Scientist: The target is a bacterial addiction module antidote protein of the HigA family. Its site is a mostly helical surface with an adjoining loop, and our binder is a 90-residue minibinder.

Target sequence: MRIPSKRPPTHPGEILLKDFLEPLNLSQSDLANAIHVSYQRINELVNEKRGVTLSTALRLSKFFGNSSQFWLNLQQNWDMYHVLKEEEEELNTILQFKTNTDSGYARTSSVTGNNRSSTGANHKGKSPA

Starting binder: SEEEEEEEEEEVEKIDIRSKLERFLEIMEAEGNPDPEIMEMIREAVDSDADLEEMKEKAKAILKKLEGKPSSPAAVHFRKSLLQFIKDLQ

Predicted structure:
Amino acid sequence: MRIPSKRPPTHPGEILLKDFLEPLNLSQSDLANAIHVSYQRINELVNEKRGVTLSTALRLSKFFGNSSQFWLNLQQNWDMYHVLKEEEEELNTILQFKTNTDSGYARTSSVTGNNRSSTGANHKGKSPA
Amino acid sequence: SEEEEEEEEEEVEKIDIRSKLERFLEIMEAEGNPDPEIMEMIREAVDSDADLEEMKEKAKAILKKLEGKPSSPAAVHFRKSLLQFIKDLQ
Repeated sequence: MRIPSKRPPTHPGEILLKDFLEPLNLSQSDLANAIHVSYQRINELVNEKRGVTLSTALRLSKFFGNSSQFWLNLQQNWDMYHVLKEEEEELNTILQFKTNTDSGYARTSSVTGNNRSSTGANHKGKSPA
Repeated sequence: SEEEEEEEEEEVEKIDIRSKLERFLEIMEAEGNPDPEIMEMIREAVDSDADLEEMKEKAKAILKKLEGKPSSPAAVHFRKSLLQFIKDLQ
């Protein structure tokens, strides 16, 4: 049997549907009415066409009694995964800014650089072997 | 084909329980301060090649570990889901 996949995080809409609405026997219309948003907004969230905004997170937390940070964390995990996956190579090229007088660029690049002898001495690579 | 149908039903049930476990890991992390031992127990169950009987034993161990922990609404429903899985629709 294959090991189950857990690569992408679950969309907050699926969490809302599978772990809140269905177990509580609440329809999307019931939720929309209860938190004063359109049915379309809930439907798009459940169908993963929309993310959780701050406004929606606040409304869900009031209704279900969990924190708004819970809903925002679910959304952030989803967004973080997809942005990292799509931009990993680009992000890996970004150099960390050095703070303070210890600007690592000058220290790490100039002194250890091969200015001392790199090109001339390294042409010794015409090895006698 | 009765044996083939039985294997298909077992596979669907294993996928269903793994999905619930994966979602609960995410729920615990999103709620903050997840118990690392419970997280590891659930991760082990998700990644295992366990058959349904082994998964029921893992679910029992997870339920026992959740006993005495504060319960969020999501945690209450997760515990009910594990109980139902263990009882096999009693």

Colleague: The structures and outcomes here are all computed, with nothing measured. Each mutant is compared with the template, the best design up to that point.

Scientist: What happens with tyrosine in place of Glu26, in the binder's first helix?

Colleague: It is predicted to diminish binding sharply. Glutamate lies against target Pro9 and Thr10, hydrogen bonding to the threonine's backbone and side chain. Tyrosine reaches target Leu74 and Asn77 but loses both bonds, and the binder shifts. Those bonds probably matter more than the added reach.

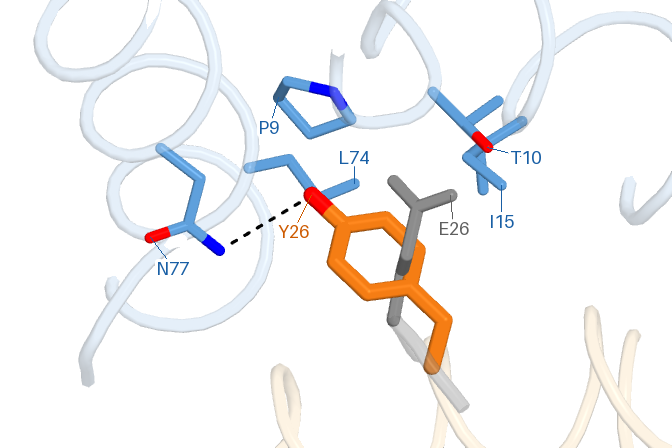
Tyrosine in place of Glu26 near target Pro9, Thr10, Leu74 and Asn77, with the old side chain gray, the new one orange and target residues blue. Dashes in these pictures mark polar contacts in a single prediction; only those that persist from model to model count as bonds in the text.

Scientist: And serine in place of Ala30, a turn along that helix?

Colleague: This replacement is predicted to diminish binding. Both residues touch target Phe70 and Leu74 and hydrogen bond through their backbone to target Asn73, though the binder moves. A hydroxyl may suit those nonpolar neighbors less well than a plain methyl group.

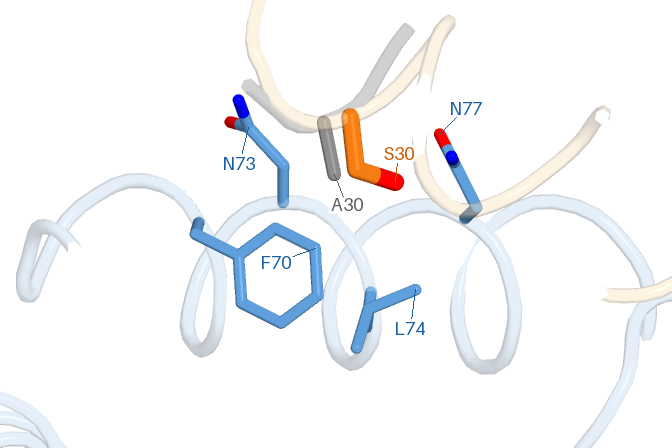
Serine in place of Ala30, with target Phe70, Asn73 and Leu74.

Scientist: What about glutamate in place of Ala30?

Colleague: That too is predicted to diminish binding. Glutamate hydrogen bonds to target Asn73 and Asn77, but the pose changes and contact with target Leu74 disappears. Polar bonds apparently cannot make up for alanine's fit.

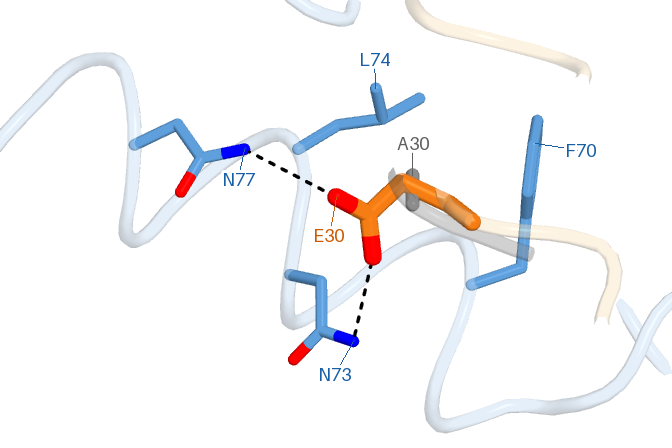
Glutamate in place of Ala30, with target Phe70, Asn73, Leu74 and Asn77.

Scientist: How does aspartate in place of Glu26 fare?

Colleague: It is predicted to boost binding, and this mutant becomes the template. Aspartate keeps the contact with target Pro9 and both bonds to Thr10, and adds a salt bridge to target Arg7. As the binder resettles, its Glu22 also gains a backbone hydrogen bond with Arg7. Being one carbon shorter, the acid seems to fit this loop better.

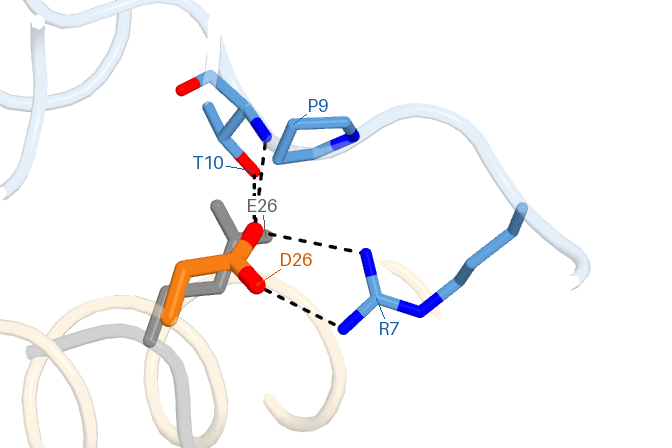
Aspartate in place of Glu26, with target Arg7, Pro9 and Thr10.

Scientist: What does methionine in place of Ala30 do?

Colleague: It is predicted to diminish binding greatly. Alanine nestles against target Phe70, Asn73 and Leu74, whereas the mutant has no reliable bound arrangement. The long side chain may simply lack room.

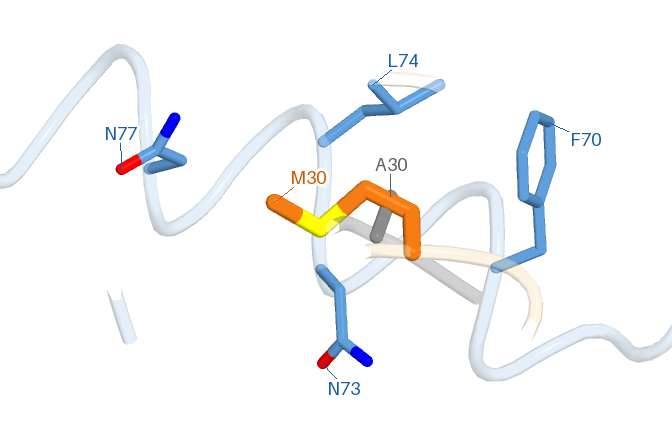
Methionine in place of Ala30, with target Phe70, Asn73 and Leu74.

Scientist: And leucine in place of Pro73, in the binder's fourth helix?

Colleague: Leucine is predicted to boost binding, so it joins Asp26 in the template. Proline makes no consistent target contact, while leucine rests against target Phe20. Covering that aromatic ring with a hydrophobic side chain plausibly explains the gain.

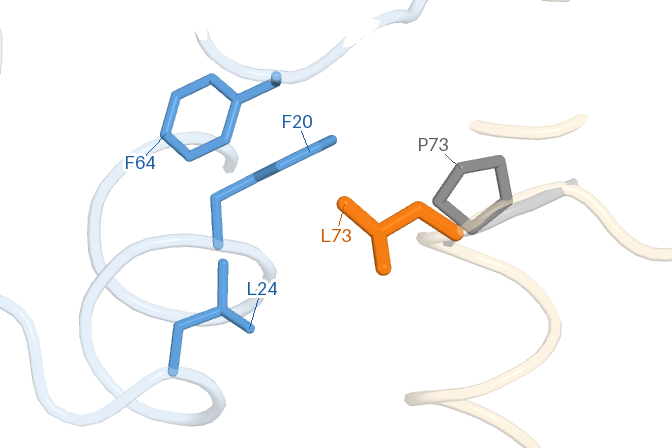
Leucine in place of Pro73, with target Phe20, Leu24 and Phe64.

Scientist: Back in the binder's first helix, what about glutamate in place of Ile15?

Colleague: The change is predicted to diminish binding. Neither side chain has a lasting contact with the target, so the contacts do not explain the loss.

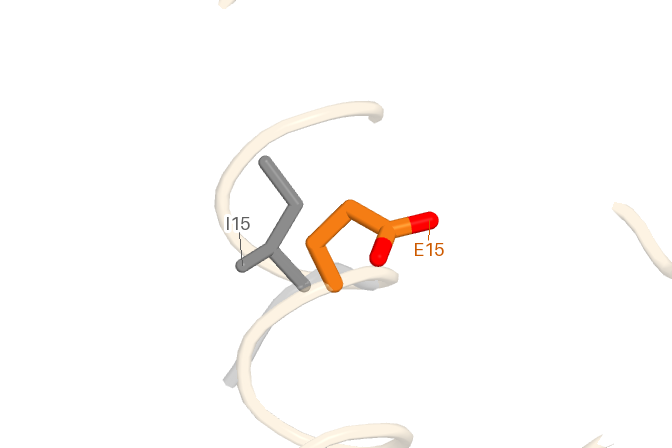
Glutamate in place of binder Ile15, with no target residue near enough to draw.

Scientist: And valine in place of Arg18, on the same helix?

Colleague: Predicted binding is about the same, and the template keeps arginine. Neither residue engages the target steadily, which fits the lack of effect.

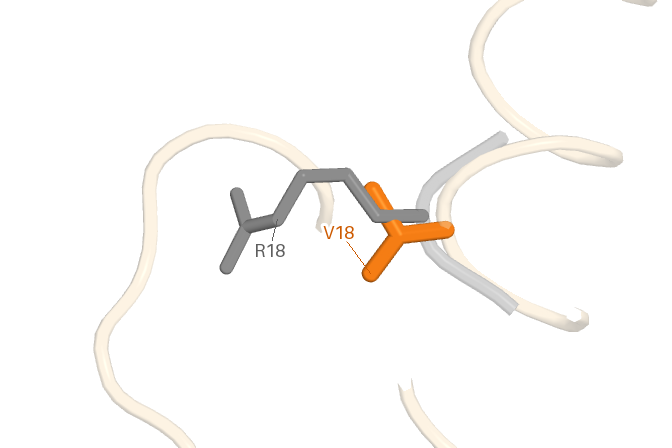
Valine in place of binder Arg18, with no target residue close enough to show.

Scientist: What comes of tryptophan in place of Glu31, also in the first helix?

Colleague: It is predicted to diminish binding severely. Both residues touch target Phe70. Elsewhere, binder Glu22 gains a salt bridge to target Arg7, but binder Leu73 loses target Phe20. The bulky ring may disturb how the two helices sit on the target.

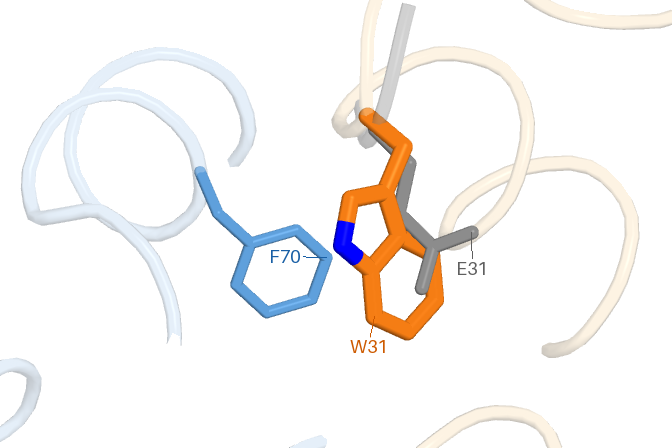
Tryptophan in place of Glu31, with target Phe70.

Scientist: How about alanine in place of Lys14, earlier in that helix?

Colleague: This one is predicted to diminish binding. Neither residue holds a target contact, and binder Ala74 even gains one with target Phe20, so the interface offers no clear reason.

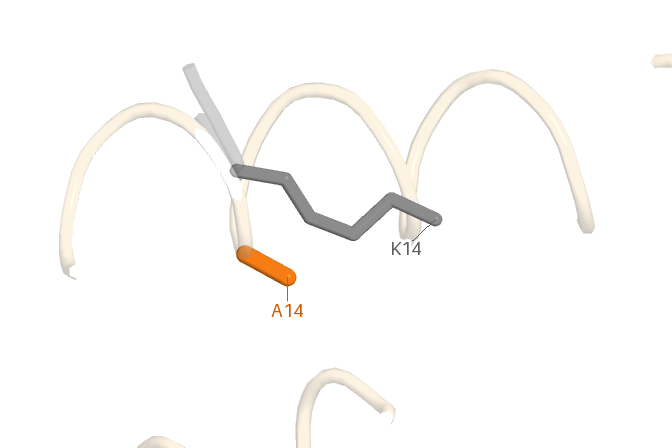
Alanine in place of binder Lys14, with no target residue near enough to draw.

Scientist: What happens with leucine in place of Ala30?

Colleague: Like methionine, it is predicted to diminish binding greatly. Alanine's fit against target Phe70, Asn73 and Leu74 gives way to a complex that cannot be modelled with confidence. Hydrophobic character seems to be of little use here if the side chain is too big.

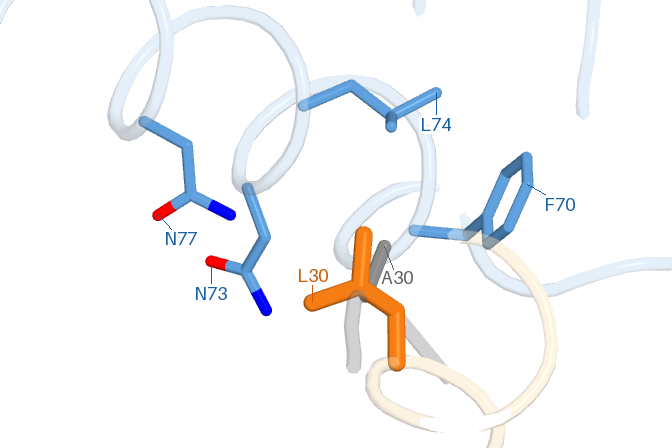
Leucine in place of Ala30, with target Phe70, Asn73 and Leu74.

Scientist: And glutamate in place of Pro34, in a binder loop?

Colleague: It is predicted to leave binding essentially unchanged, and proline stays. The position has no regular partner on the target before or after.

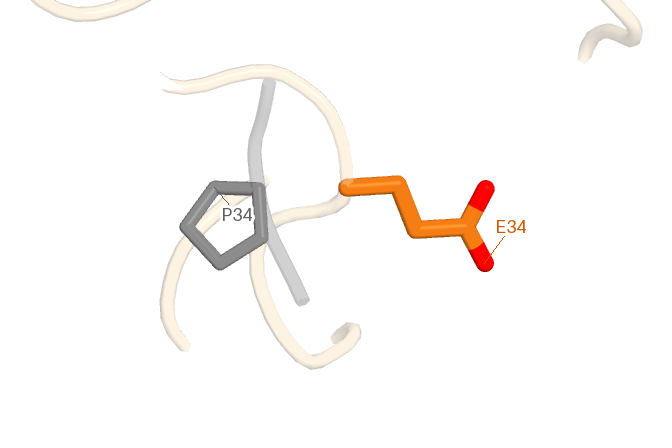
Glutamate in place of Pro34, with no target residue close enough to show.

Scientist: What about valine in place of Asp47, in the binder's second helix?

Colleague: Predicted binding hardly moves, so the template stands. Aspartate forms a salt bridge with target Lys6, while valine has no stable contact. That bridge appears dispensable, as is common for charge pairs at an interface's edge.

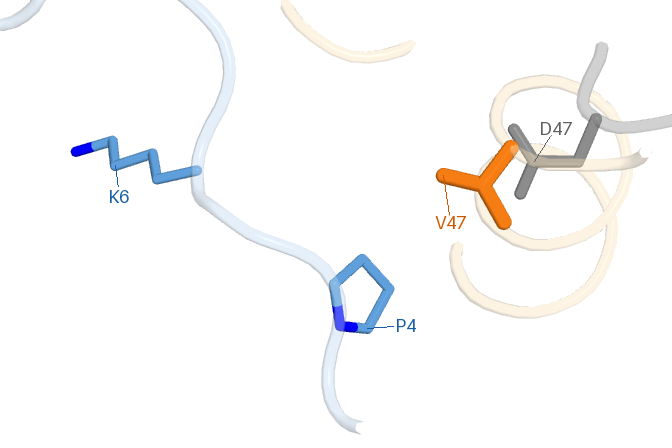
Valine in place of Asp47, with target Pro4 and Lys6.

Scientist: How does glutamine in place of Arg23, in the first helix, turn out?

Colleague: It is predicted to diminish binding sharply. Arginine stretches across target Thr10, Glu14, Ile15, Lys18 and Asp19, forming a salt bridge with Asp19. Glutamine only grazes Thr10 and Glu14. Arginine's reach and charge together seem to outweigh any repulsion from the nearby Lys18.

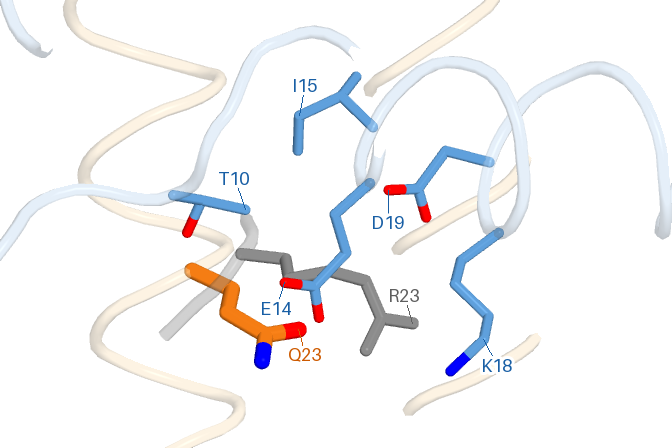
Glutamine in place of Arg23, with target Thr10, Glu14, Ile15, Lys18 and Asp19.

Scientist: And leucine in place of His77, in the binder's fourth helix?

Colleague: This replacement is predicted to boost binding and is carried into the template. Histidine touches target Pro23 and Leu24. Leucine keeps both and adds target Phe20, which binder Ala74 now meets too. A nonpolar side chain probably matches this oily patch better than histidine's polar ring.

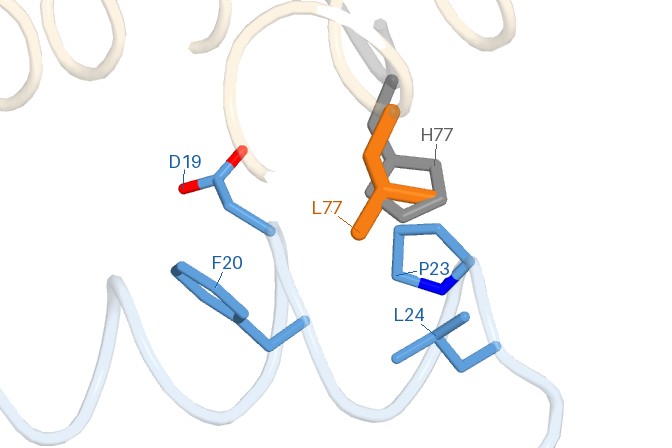
Leucine in place of His77, with target Phe20, Pro23 and Leu24.

Scientist: What does threonine in place of Ala30 do?

Colleague: Threonine is predicted to diminish binding. It still touches target Phe70, Asn73 and Leu74, but the backbone hydrogen bond to Asn73 is gone. Its branching and hydroxyl may both be awkward in a tight, largely nonpolar spot.

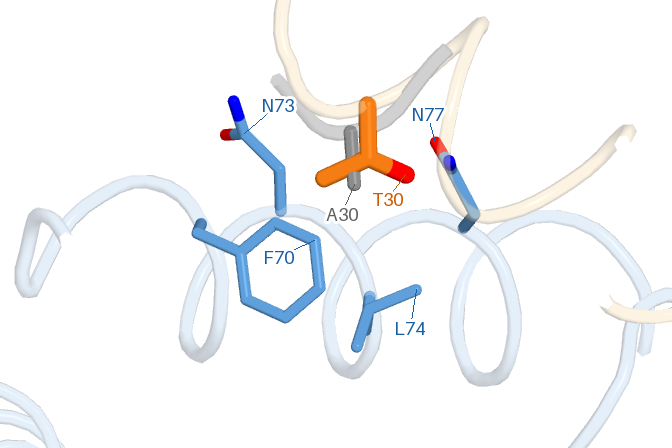
Threonine in place of Ala30, with target Phe70, Asn73 and Leu74.

Scientist: And glutamate in place of Pro34 on the current template?

Colleague: Again, predicted binding is about level, and the replacement is not kept. Neither residue in this loop position settles against the target.

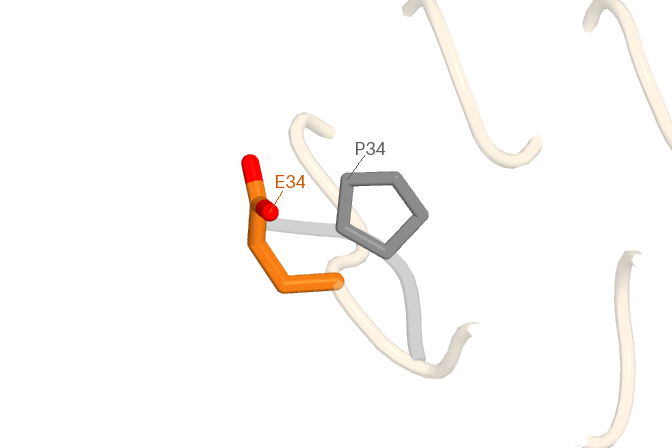
Glutamate in place of Pro34, with no target residue near enough to draw.

Scientist: Which design is best overall?

Colleague: The one combining aspartate in place of Glu26, leucine in place of Pro73 and leucine in place of His77. Together they are predicted to boost binding greatly over the start, and the interface is modelled with confidence.

Final binder: SEEEEEEEEEEVEKIDIRSKLERFLDIMEAEGNPDPEIMEMIREAVDSDADLEEMKEKAKAILKKLEGKPSSLAAVLFRKSLLQFIKDLQ

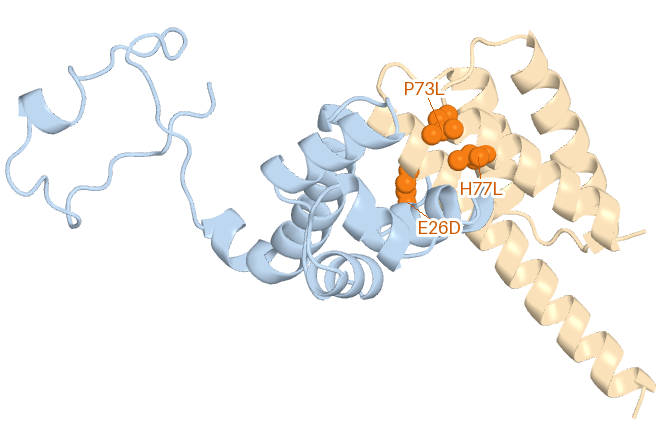
The whole final complex, with the target pale blue, the binder pale orange and side chains that differ from the start as orange spheres.

Scientist: So what does this target want from a binder?

Colleague: The predictions favor two helices with different jobs. On the first, they favor a long, positive arginine at 23 to pair with target Asp19, and a short acid at 26 to engage target Arg7 and Thr10. Binder Glu22 also meets Arg7, and Ile27 lies against target Ile15, Asp19 and Phe70, though no mutant tests either position. At 30, small, nonpolar alanine beats every alternative tried.

On the fourth helix, they favor hydrophobic side chains. In the final design, Leu73 covers target Phe20 and Phe64, Leu77 covers target Phe20, Pro23 and Leu24, and binder Ala74 adds to the contact with Phe20.

They argue against larger or polar residues at binder position 30, tyrosine at 26, tryptophan at 31 and glutamine at 23. Positions 18, 34 and 47 tolerate the replacements tried, but binder Lys14 and Ile15 are best kept, even without a steady target contact.